# Fitting an antibody to a universal stress protein

An exposed isoleucine stands on a helix of the target, a universal stress protein from Sphaerotilaceae. Around it lie further nonpolar side chains, several charged ones, and neighbouring strands and loops. The binder is an antibody Fv, made of a VH and a VL chain.

Target sequence: DHPMNTALIPIDGSSSSLRALAFALHALRGRPDAQIHVLNVQAPLLHPWPGKLVSPDMIDAELRSDGEKLLVQAEIMALAAGIGSVAHVSIGAAAQEITAYAAKHGCDVIVMGTRGMGAVANLVVGSVAQRVVHLATVPVTLVK

Starting design: VH: EVQLVESGGGLVQPGGSLRLSCAASEFTFDYHRMSWVRQAPGKGLEWVSVIYLSIFMAYADSVKGRFTISRDNSKNTLYLQMNSLRAEDTGVYYCARYGPNALKYWGQGTLVTVSS VL: DIQMTQSPSSLSASVGDRVTITCQASQDIKKALNWYQQKPGKAPKLLIFDTSSLHTGVPSRFSASGSGTDFTFTISSLQPEDIATYYCHQRFRVPETFGQGTRLEIK

Predicted starting complex, target first:
Amino acid sequence: DHPMNTALIPIDGSSSSLRALAFALHALRGRPDAQIHVLNVQAPLLHPWPGKLVSPDMIDAELRSDGEKLLVQAEIMALAAGIGSVAHVSIGAAAQEITAYAAKHGCDVIVMGTRGMGAVANLVVGSVAQRVVHLATVPVTLVK
Amino acid sequence: EVQLVESGGGLVQPGGSLRLSCAASEFTFDYHRMSWVRQAPGKGLEWVSVIYLSIFMAYADSVKGRFTISRDNSKNTLYLQMNSLRAEDTGVYYCARYGPNALKYWGQGTLVTVSS
Amino acid sequence: DIQMTQSPSSLSASVGDRVTITCQASQDIKKALNWYQQKPGKAPKLLIFDTSSLHTGVPSRFSASGSGTDFTFTISSLQPEDIATYYCHQRFRVPETFGQGTRLEIK
Repeated sequence: DHPMNTALIPIDGSSSSLRALAFALHALRGRPDAQIHVLNVQAPLLHPWPGKLVSPDMIDAELRSDGEKLLVQAEIMALAAGIGSVAHVSIGAAAQEITAYAAKHGCDVIVMGTRGMGAVANLVVGSVAQRVVHLATVPVTLVK
Repeated sequence: EVQLVESGGGLVQPGGSLRLSCAASEFTFDYHRMSWVRQAPGKGLEWVSVIYLSIFMAYADSVKGRFTISRDNSKNTLYLQMNSLRAEDTGVYYCARYGPNALKYWGQGTLVTVSS
Repeated sequence: DIQMTQSPSSLSASVGDRVTITCQASQDIKKALNWYQQKPGKAPKLLIFDTSSLHTGVPSRFSASGSGTDFTFTISSLQPEDIATYYCHQRFRVPETFGQGTRLEIK
């Protein structure tokens, strides 16, 4: 009975994250107020020495470009479903960025895959998903 | 720096056809969502069409069935094929590329005049 | 289709004035609204995206707010270079639509 109007779907390029998106789009189909947010979280690239010759701004730009590329298919899926989308790339720790984004942007629910790109076979729920369930202040739907 | 340059505009009679081109430079063309936006003389902006990759295309009702958006990623070029042109299609046609959530880069436009 | 209605259609103001333009959507578009500036003879230029986010390089005198159906764009202290037509634009649903524009002139 909690209305699902605005869903956050973390996208990391894995098939699991895209299945989570497909689930969310199906659940929101036909709702006139529906919107999704697709978020990619890039890990910071910290060089081991201060004053490395590559500037922080250049590193930041490359991370954001990489994240934007990962969101392309998600944006197309939303367009094809007729559901409005907002795309964003954050740099930071995945679970913290996901839960902070949901709170800041008023997302009603987080919908995510049980495994990410770094998932090893035999894990049922990946470490990011486990941390998001722990940290989130909104419902979390995990999709296999 | 992203640059978009439109071409192919000109004078054409009603019922005629034109093909507009938009040459894109200095970016990875193939994954970016792009649109055509037009502006009749002295009037406001009107969204015409969008293409994302080469697989999602949509059109304003006023041009649907007459205009076709396409792209050739090997040439970094966006196209608008305009058939069955009408007087109300007269205007400046802008090529635009989306940033994440908005039309971030715009060309300078090419004029299409549809007149007897 | 989602209709976007801007008010006023034109206005004149003095340098230093606070200028406010409104945009109303025919249905709830959340925060999926952008603002563009078009100077005479030039292509449009993005100023604000997602209701209130300033595009890189846009002066801080420009701001905007709103949600749902009612949106406001503000220039806090009008400058001579702000002579332009301003458009709102919804990206909530395809087909995307623009407001009819607001022509701003300096007295």

Every structure and effect described here is computed, and none is measured. Numbering runs sequentially along each chain, with no antibody scheme. Binder residues are marked VH or VL, and each round starts from the best design so far, called the working design.

## Round 1

Does changing VL Arg91 to Tyr leave the target more firmly bound in the model?

Prediction: Yes, more firmly. The arginine only grazes target Glu75 and Ser85, and the tyrosine lies just as lightly against Ser85 and Val86. Nearby, VH Pro100 gains contact with target Ala87, so an uncharged ring may help the loops settle against this strand. The change is kept.

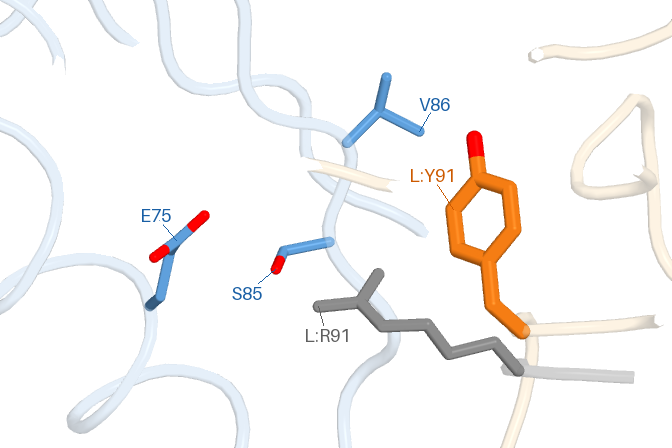
VL Arg91 to Tyr, with the old side chain gray, the new one orange, and target Glu75, Ser85 and Val86 blue. Here and below, any dashes link polar atoms that lie close in one sampled model; the text counts only contacts that most of the models share.

## Round 2

Does VL Phe92 to His disrupt the modelled association?

Prediction: Yes, severely. The phenylalanine rests against target Gln35, whereas the variant has no reliable placement from which to read contacts. A smaller, more polar ring may be unable to supply that packing. The phenylalanine stays.

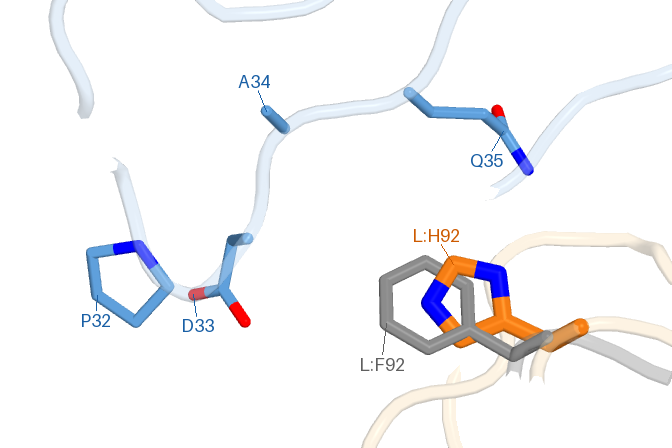
VL Phe92 to His, beside target Pro32, Asp33, Ala34 and Gln35.

## Round 3

Is a variant with VH Thr28 to Glu and VH Tyr52 to Val expected to bind more tightly than the working design?

Prediction: Yes, much more tightly. Where threonine only brushes target Lys69, the longer, negative glutamate lies against it and forms a salt bridge. The tyrosine spans target Glu75, Ile76 and Leu79, while the compact valine meets Ile76 alone. VH Ile55 gains contact with that isoleucine, and VH Phe56 loses it along with target Ala80.

Charge pairing and a snugger nonpolar fit may both help, but their shares cannot be separated. Both changes are kept.

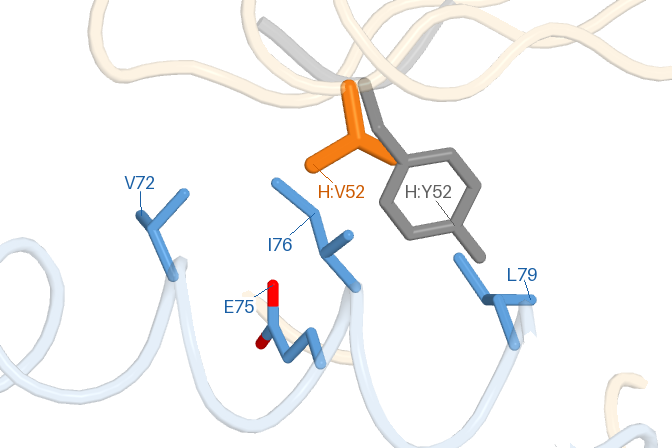
VH Tyr52 to Val, beside target Val72, Glu75, Ile76 and Leu79.

## Round 4

In the model, do VH Tyr31 to Thr and VL Phe92 to Tyr tighten or loosen the complex?

Prediction: They loosen it greatly. The original rings lean on target Lys69 and Gln35 respectively, and the variant finds no dependable binding arrangement. Threonine may be too short to reach, or the added hydroxyl at VL 92 may fit poorly. Neither change is kept.

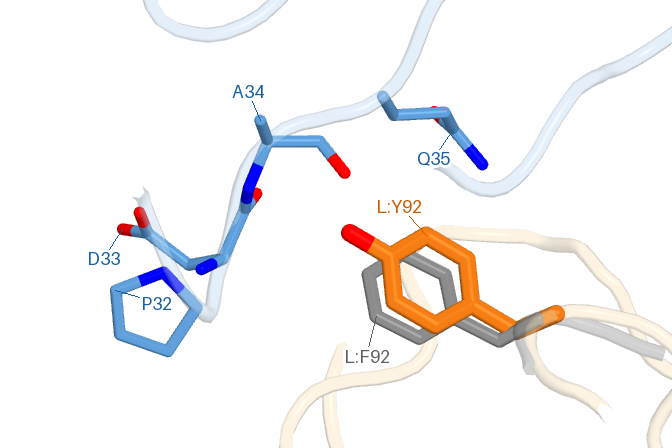
VL Phe92 to Tyr, overlaid on the earlier pose, with target Pro32 through Gln35.

## Round 5

Are VH Glu28 to Asp, VH Val52 to Asp, VH Leu53 to Tyr and VH Ile55 to Gly likely to strengthen binding?

Prediction: No, they probably weaken it sharply. In the working design, the glutamate pairs with target Lys69 and the other three cover Ile76, with the leucine also reaching Val72. The variant's position is uncertain. Putting a charge against this nonpolar patch while removing a side chain from it is a plausible cause. All four are dropped.

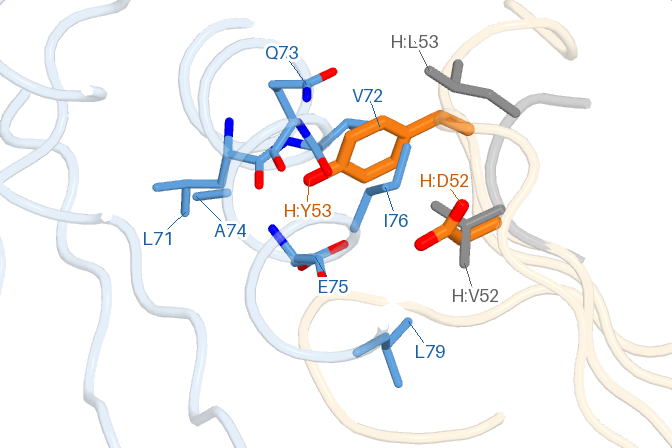
VH Leu53 to Tyr and VH Val52 to Asp, overlaid on the earlier pose, near target Val72, Glu75, Ile76 and Leu79.

## Round 6

Do VH Gly99 to Ala, VL Tyr91 to Ile, VL Phe92 to Asn and VL Arg93 to His disrupt the predicted association?

Prediction: Yes, badly. Beforehand, the glycine skims target Glu68, the tyrosine meets Val86, the phenylalanine covers Asp33 and Gln35, and the arginine hydrogen-bonds to the backbone of Pro32 and Ala34. No trustworthy complex emerges afterwards, perhaps because three adjacent contact residues in VL change at once. The working design stands.

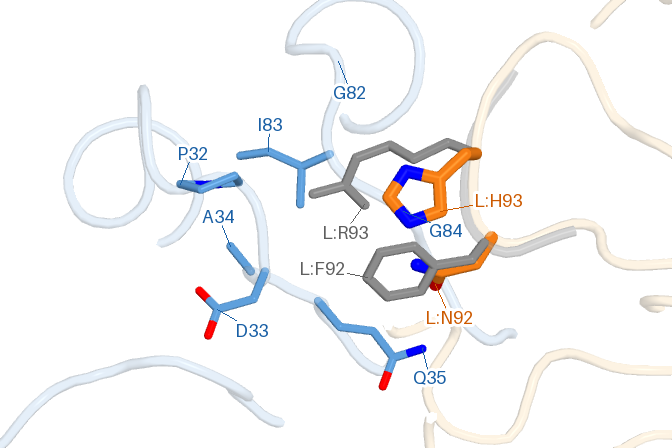
VL Phe92 to Asn and VL Arg93 to His, overlaid on the earlier pose, with target Pro32 through Gln35 and Gly82 through Gly84.

## Round 7

Is a variant with VH Leu53 to Ala, VH Gly99 to Arg, VH Pro100 to Leu and VL Pro95 to Ile computed to bind more tightly?

Prediction: Yes, more tightly. The arginine forms a salt bridge with target Glu68, which glycine hardly reaches. VH Leu100 keeps the proline's contact with target Ala87 and adds Glu68. VH Ala53 gives up most of the packing on target Val72 and Ile76. VL 95 has no stable contact in either form, although neighbouring VL Val94 now meets target Leu79.

Broader coverage may outweigh the lost packing, but no single change can take the credit. All four are kept.

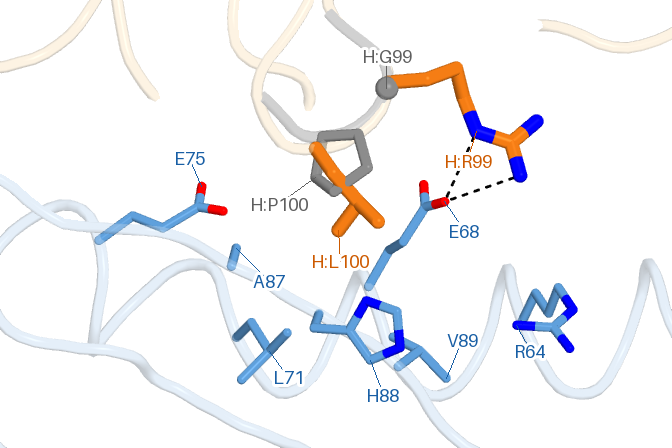
VH Pro100 to Leu and VH Gly99 to Arg, near target Arg64, Glu68, Leu71 and Ala87.

## Round 8

Do VH Ile55 to Asp, VH Arg99 to His, VL Phe92 to Leu and VL Arg93 to Lys tighten or loosen the computed complex?

Prediction: They loosen it greatly. VL Arg93 hydrogen-bonds to the backbone of target Arg31, Pro32, Ala34 and Gly82, while lysine holds no lasting contact. It has the same charge but lacks arginine's broad array of hydrogen-bond donors.

The aspartate also puts a charge against target Ile76, and the histidine trades the Glu68 salt bridge for a hydrogen bond. The leucine still meets target Gln35. Several changes may share the blame, and none is kept.

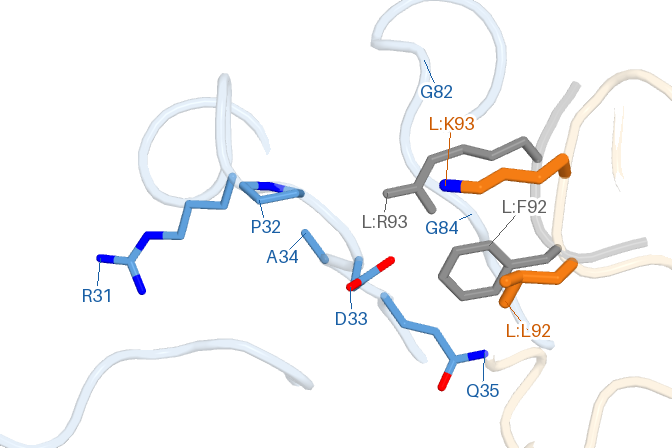
VL Phe92 to Leu and VL Arg93 to Lys, with target Arg31 through Gln35, Gly82 and Gly84.

## Round 9

Are VH Ile55 to Ser, VL Tyr91 to Met, VL Arg93 to Thr and VL Val94 to Leu expected to strengthen binding?

Prediction: No, they probably make it far weaker. The original residues touch, in order, target Ile76, the Ser85 and Val86 strand (lightly), the loop backbones and Leu79. The variant cannot be placed with confidence. Threonine seems too short to bridge the loops, and serine offers little nonpolar surface. The set is discarded.

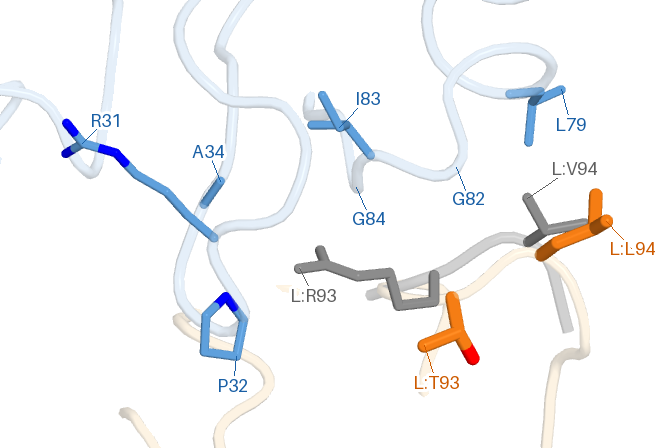
VL Arg93 to Thr and VL Val94 to Leu, near target Arg31, Pro32, Ala34, Leu79 and Gly82.

## Round 10

Do VH Tyr31 to Phe, VH Arg97 to Lys, VH Leu100 to Ile and VL Lys30 to Phe leave the modelled target more firmly held?

Prediction: No, much less firmly. VH Phe31 only skims target Lys69 and Val72, where the tyrosine sits closely. VL Phe30 touches target Gln35 and His37 but loses the lysine's hydrogen bond to the Asp33 backbone. VL Arg93 also loses its bond to target Ala34, and VH Arg99 its packing against Glu68.

VH Ile100 preserves the leucine's contacts, VH Lys97 gains a salt bridge to target Glu68, and VL adds packing on target Val86 and Gly84. These gains apparently fail to cover the losses, and nothing is kept.

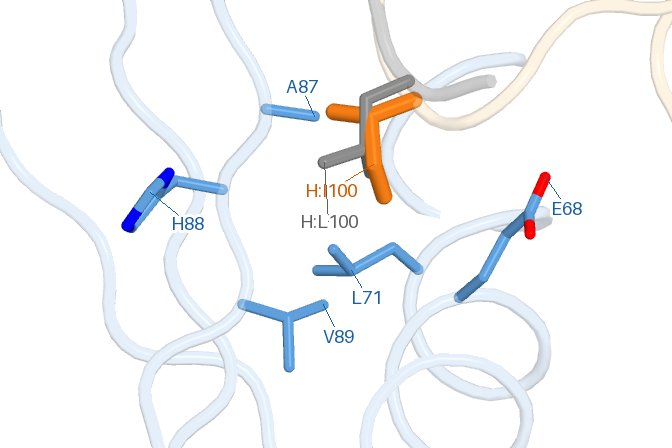
VH Leu100 to Ile, with target Glu68, Leu71, Ala87, His88 and Val89.

## Round 11

Does VH Ser54 to Gly disrupt association in the model?

Prediction: No, association is essentially unaffected. Neither residue makes steady contact with the target, which probably explains the tolerance. The serine stays.

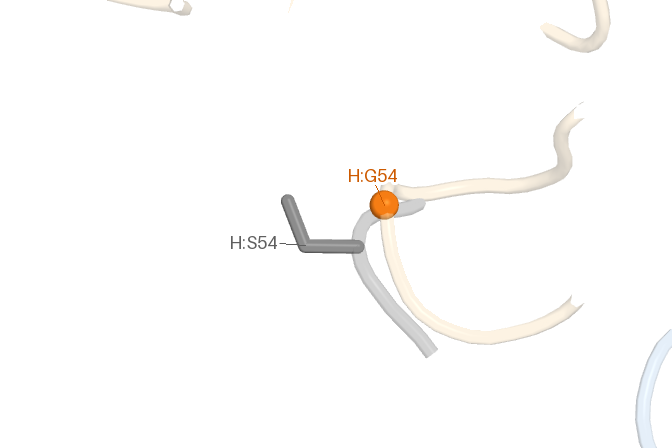
VH Ser54 to Gly, with no target residue close enough to draw.

## Round 12

Is the VH Phe56 to Val variant predicted to bind more tightly?

Prediction: No, binding is weaker. The ring lies against target Leu79 and Ala80, and valine touches both plus Ile76. Across the interface, VL Tyr91 and VL Val94 gain target Val86 and Gly82, but VL Lys30 loses its hold on Asp33 and Gln35. The smaller side chain may let the whole binder shift. The phenylalanine stays.

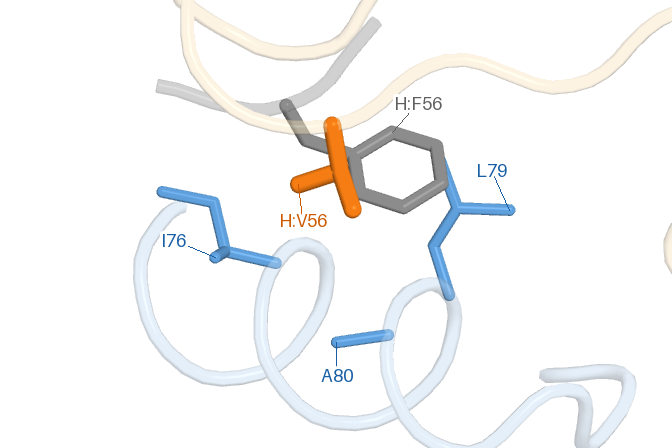
VH Phe56 to Val, beside target Ile76, Leu79 and Ala80.

## Round 13

Do VH Arg33 to Lys and VH Phe56 to Val together tighten or loosen the modelled complex?

Prediction: They loosen it. VH 33 swaps a faint contact with target Leu79 for one with Glu75, and VL Asp50 gains a hydrogen bond to target His105. Otherwise the contacts shift as in round 12, suggesting that the valine carries the cost and the lysine does not repair it. Both are dropped.

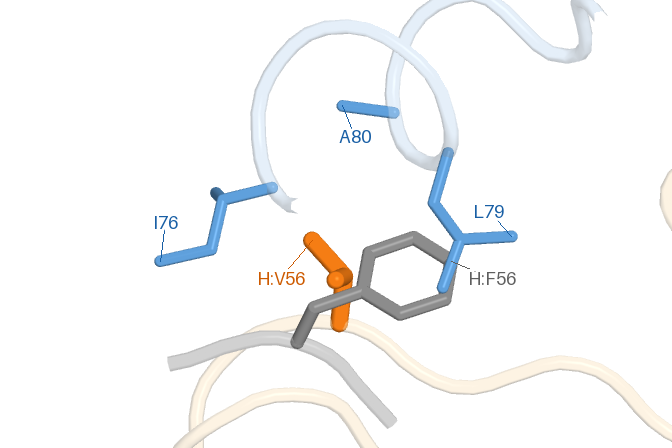
VH Phe56 to Val, with target Ile76, Leu79 and Ala80.

## Round 14

Is VH Arg99 to Asn likely to strengthen binding?

Prediction: No, it is probably neutral. Asparagine loses the salt bridge and scarcely reaches target Glu68, while VH Leu100 gains contact with target His88. Either the bridge contributes little or the new packing offsets its loss. The arginine stays.

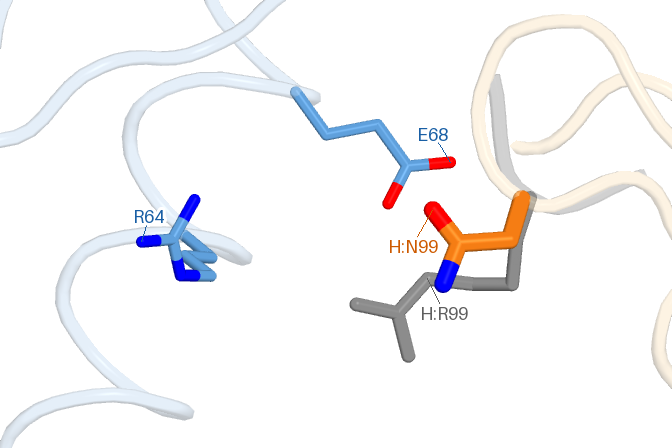
VH Arg99 to Asn, beside target Arg64 and Glu68.

## Round 15

Does VL Ala32 to Asn give a firmer predicted hold on the target?

Prediction: No, the hold is about as firm. A glancing contact with target Gln35 becomes a hydrogen bond, which may merely replace bonds that both amides would make with water. The alanine stays.

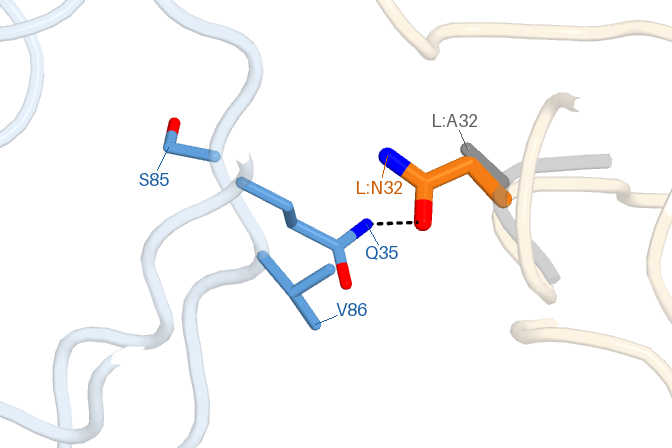
VL Ala32 to Asn, with target Gln35, Ser85 and Val86.

## What this target wants

The best design overall comes from round 7 and is predicted to bind far better than the start. It carries VH Glu28, Val52, Ala53, Arg99 and Leu100, with VL Tyr91 and Ile95.

Final design: VH: EVQLVESGGGLVQPGGSLRLSCAASEFEFDYHRMSWVRQAPGKGLEWVSVIVASIFMAYADSVKGRFTISRDNSKNTLYLQMNSLRAEDTGVYYCARYRLNALKYWGQGTLVTVSS VL: DIQMTQSPSSLSASVGDRVTITCQASQDIKKALNWYQQKPGKAPKLLIFDTSSLHTGVPSRFSASGSGTDFTFTISSLQPEDIATYYCHQYFRVIETFGQGTRLEIK

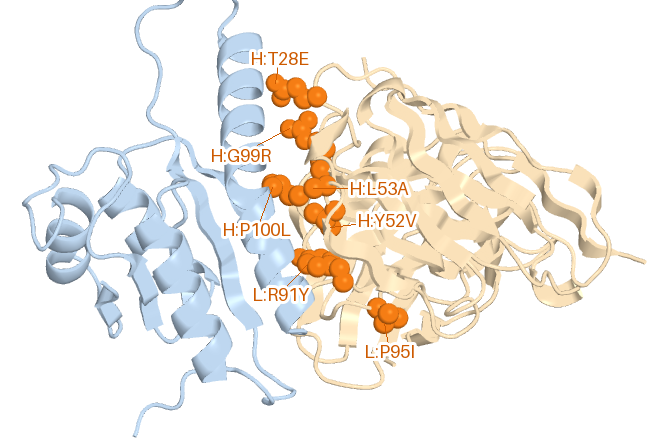
The final complex, with the target pale blue, the binder pale orange and side chains that differ from the start as orange spheres.

Along the target helix, the predictions favor nonpolar cover: VH Val52 and VH Ile55 on Ile76, the VH Phe56 ring on Leu79 and Ala80, and VL Val94 on Leu79. Target Lys69 takes an acidic partner, VH Glu28, with VH Tyr31 alongside.

At the strand, they favor tyrosine over arginine at VL 91. Nonpolar VH Leu100 covers target Ala87, and the amide of VH Asn101, which is never varied, bonds to its backbone. At the target loops, they favor long hydrogen-bond donors, VL Arg93 and VL Lys30, with VL Phe92 against target Gln35.

The predictions tolerate glycine at VH 54 and asparagine at VH 99 or VL 32, so a salt bridge or an extra hydrogen bond is no guarantee of a gain. They argue directly against histidine at VL 92 and valine at VH 56. On the less certain evidence of combined changes, they also discourage polar residues facing target Ile76 and the replacement of VL Arg93, even by lysine.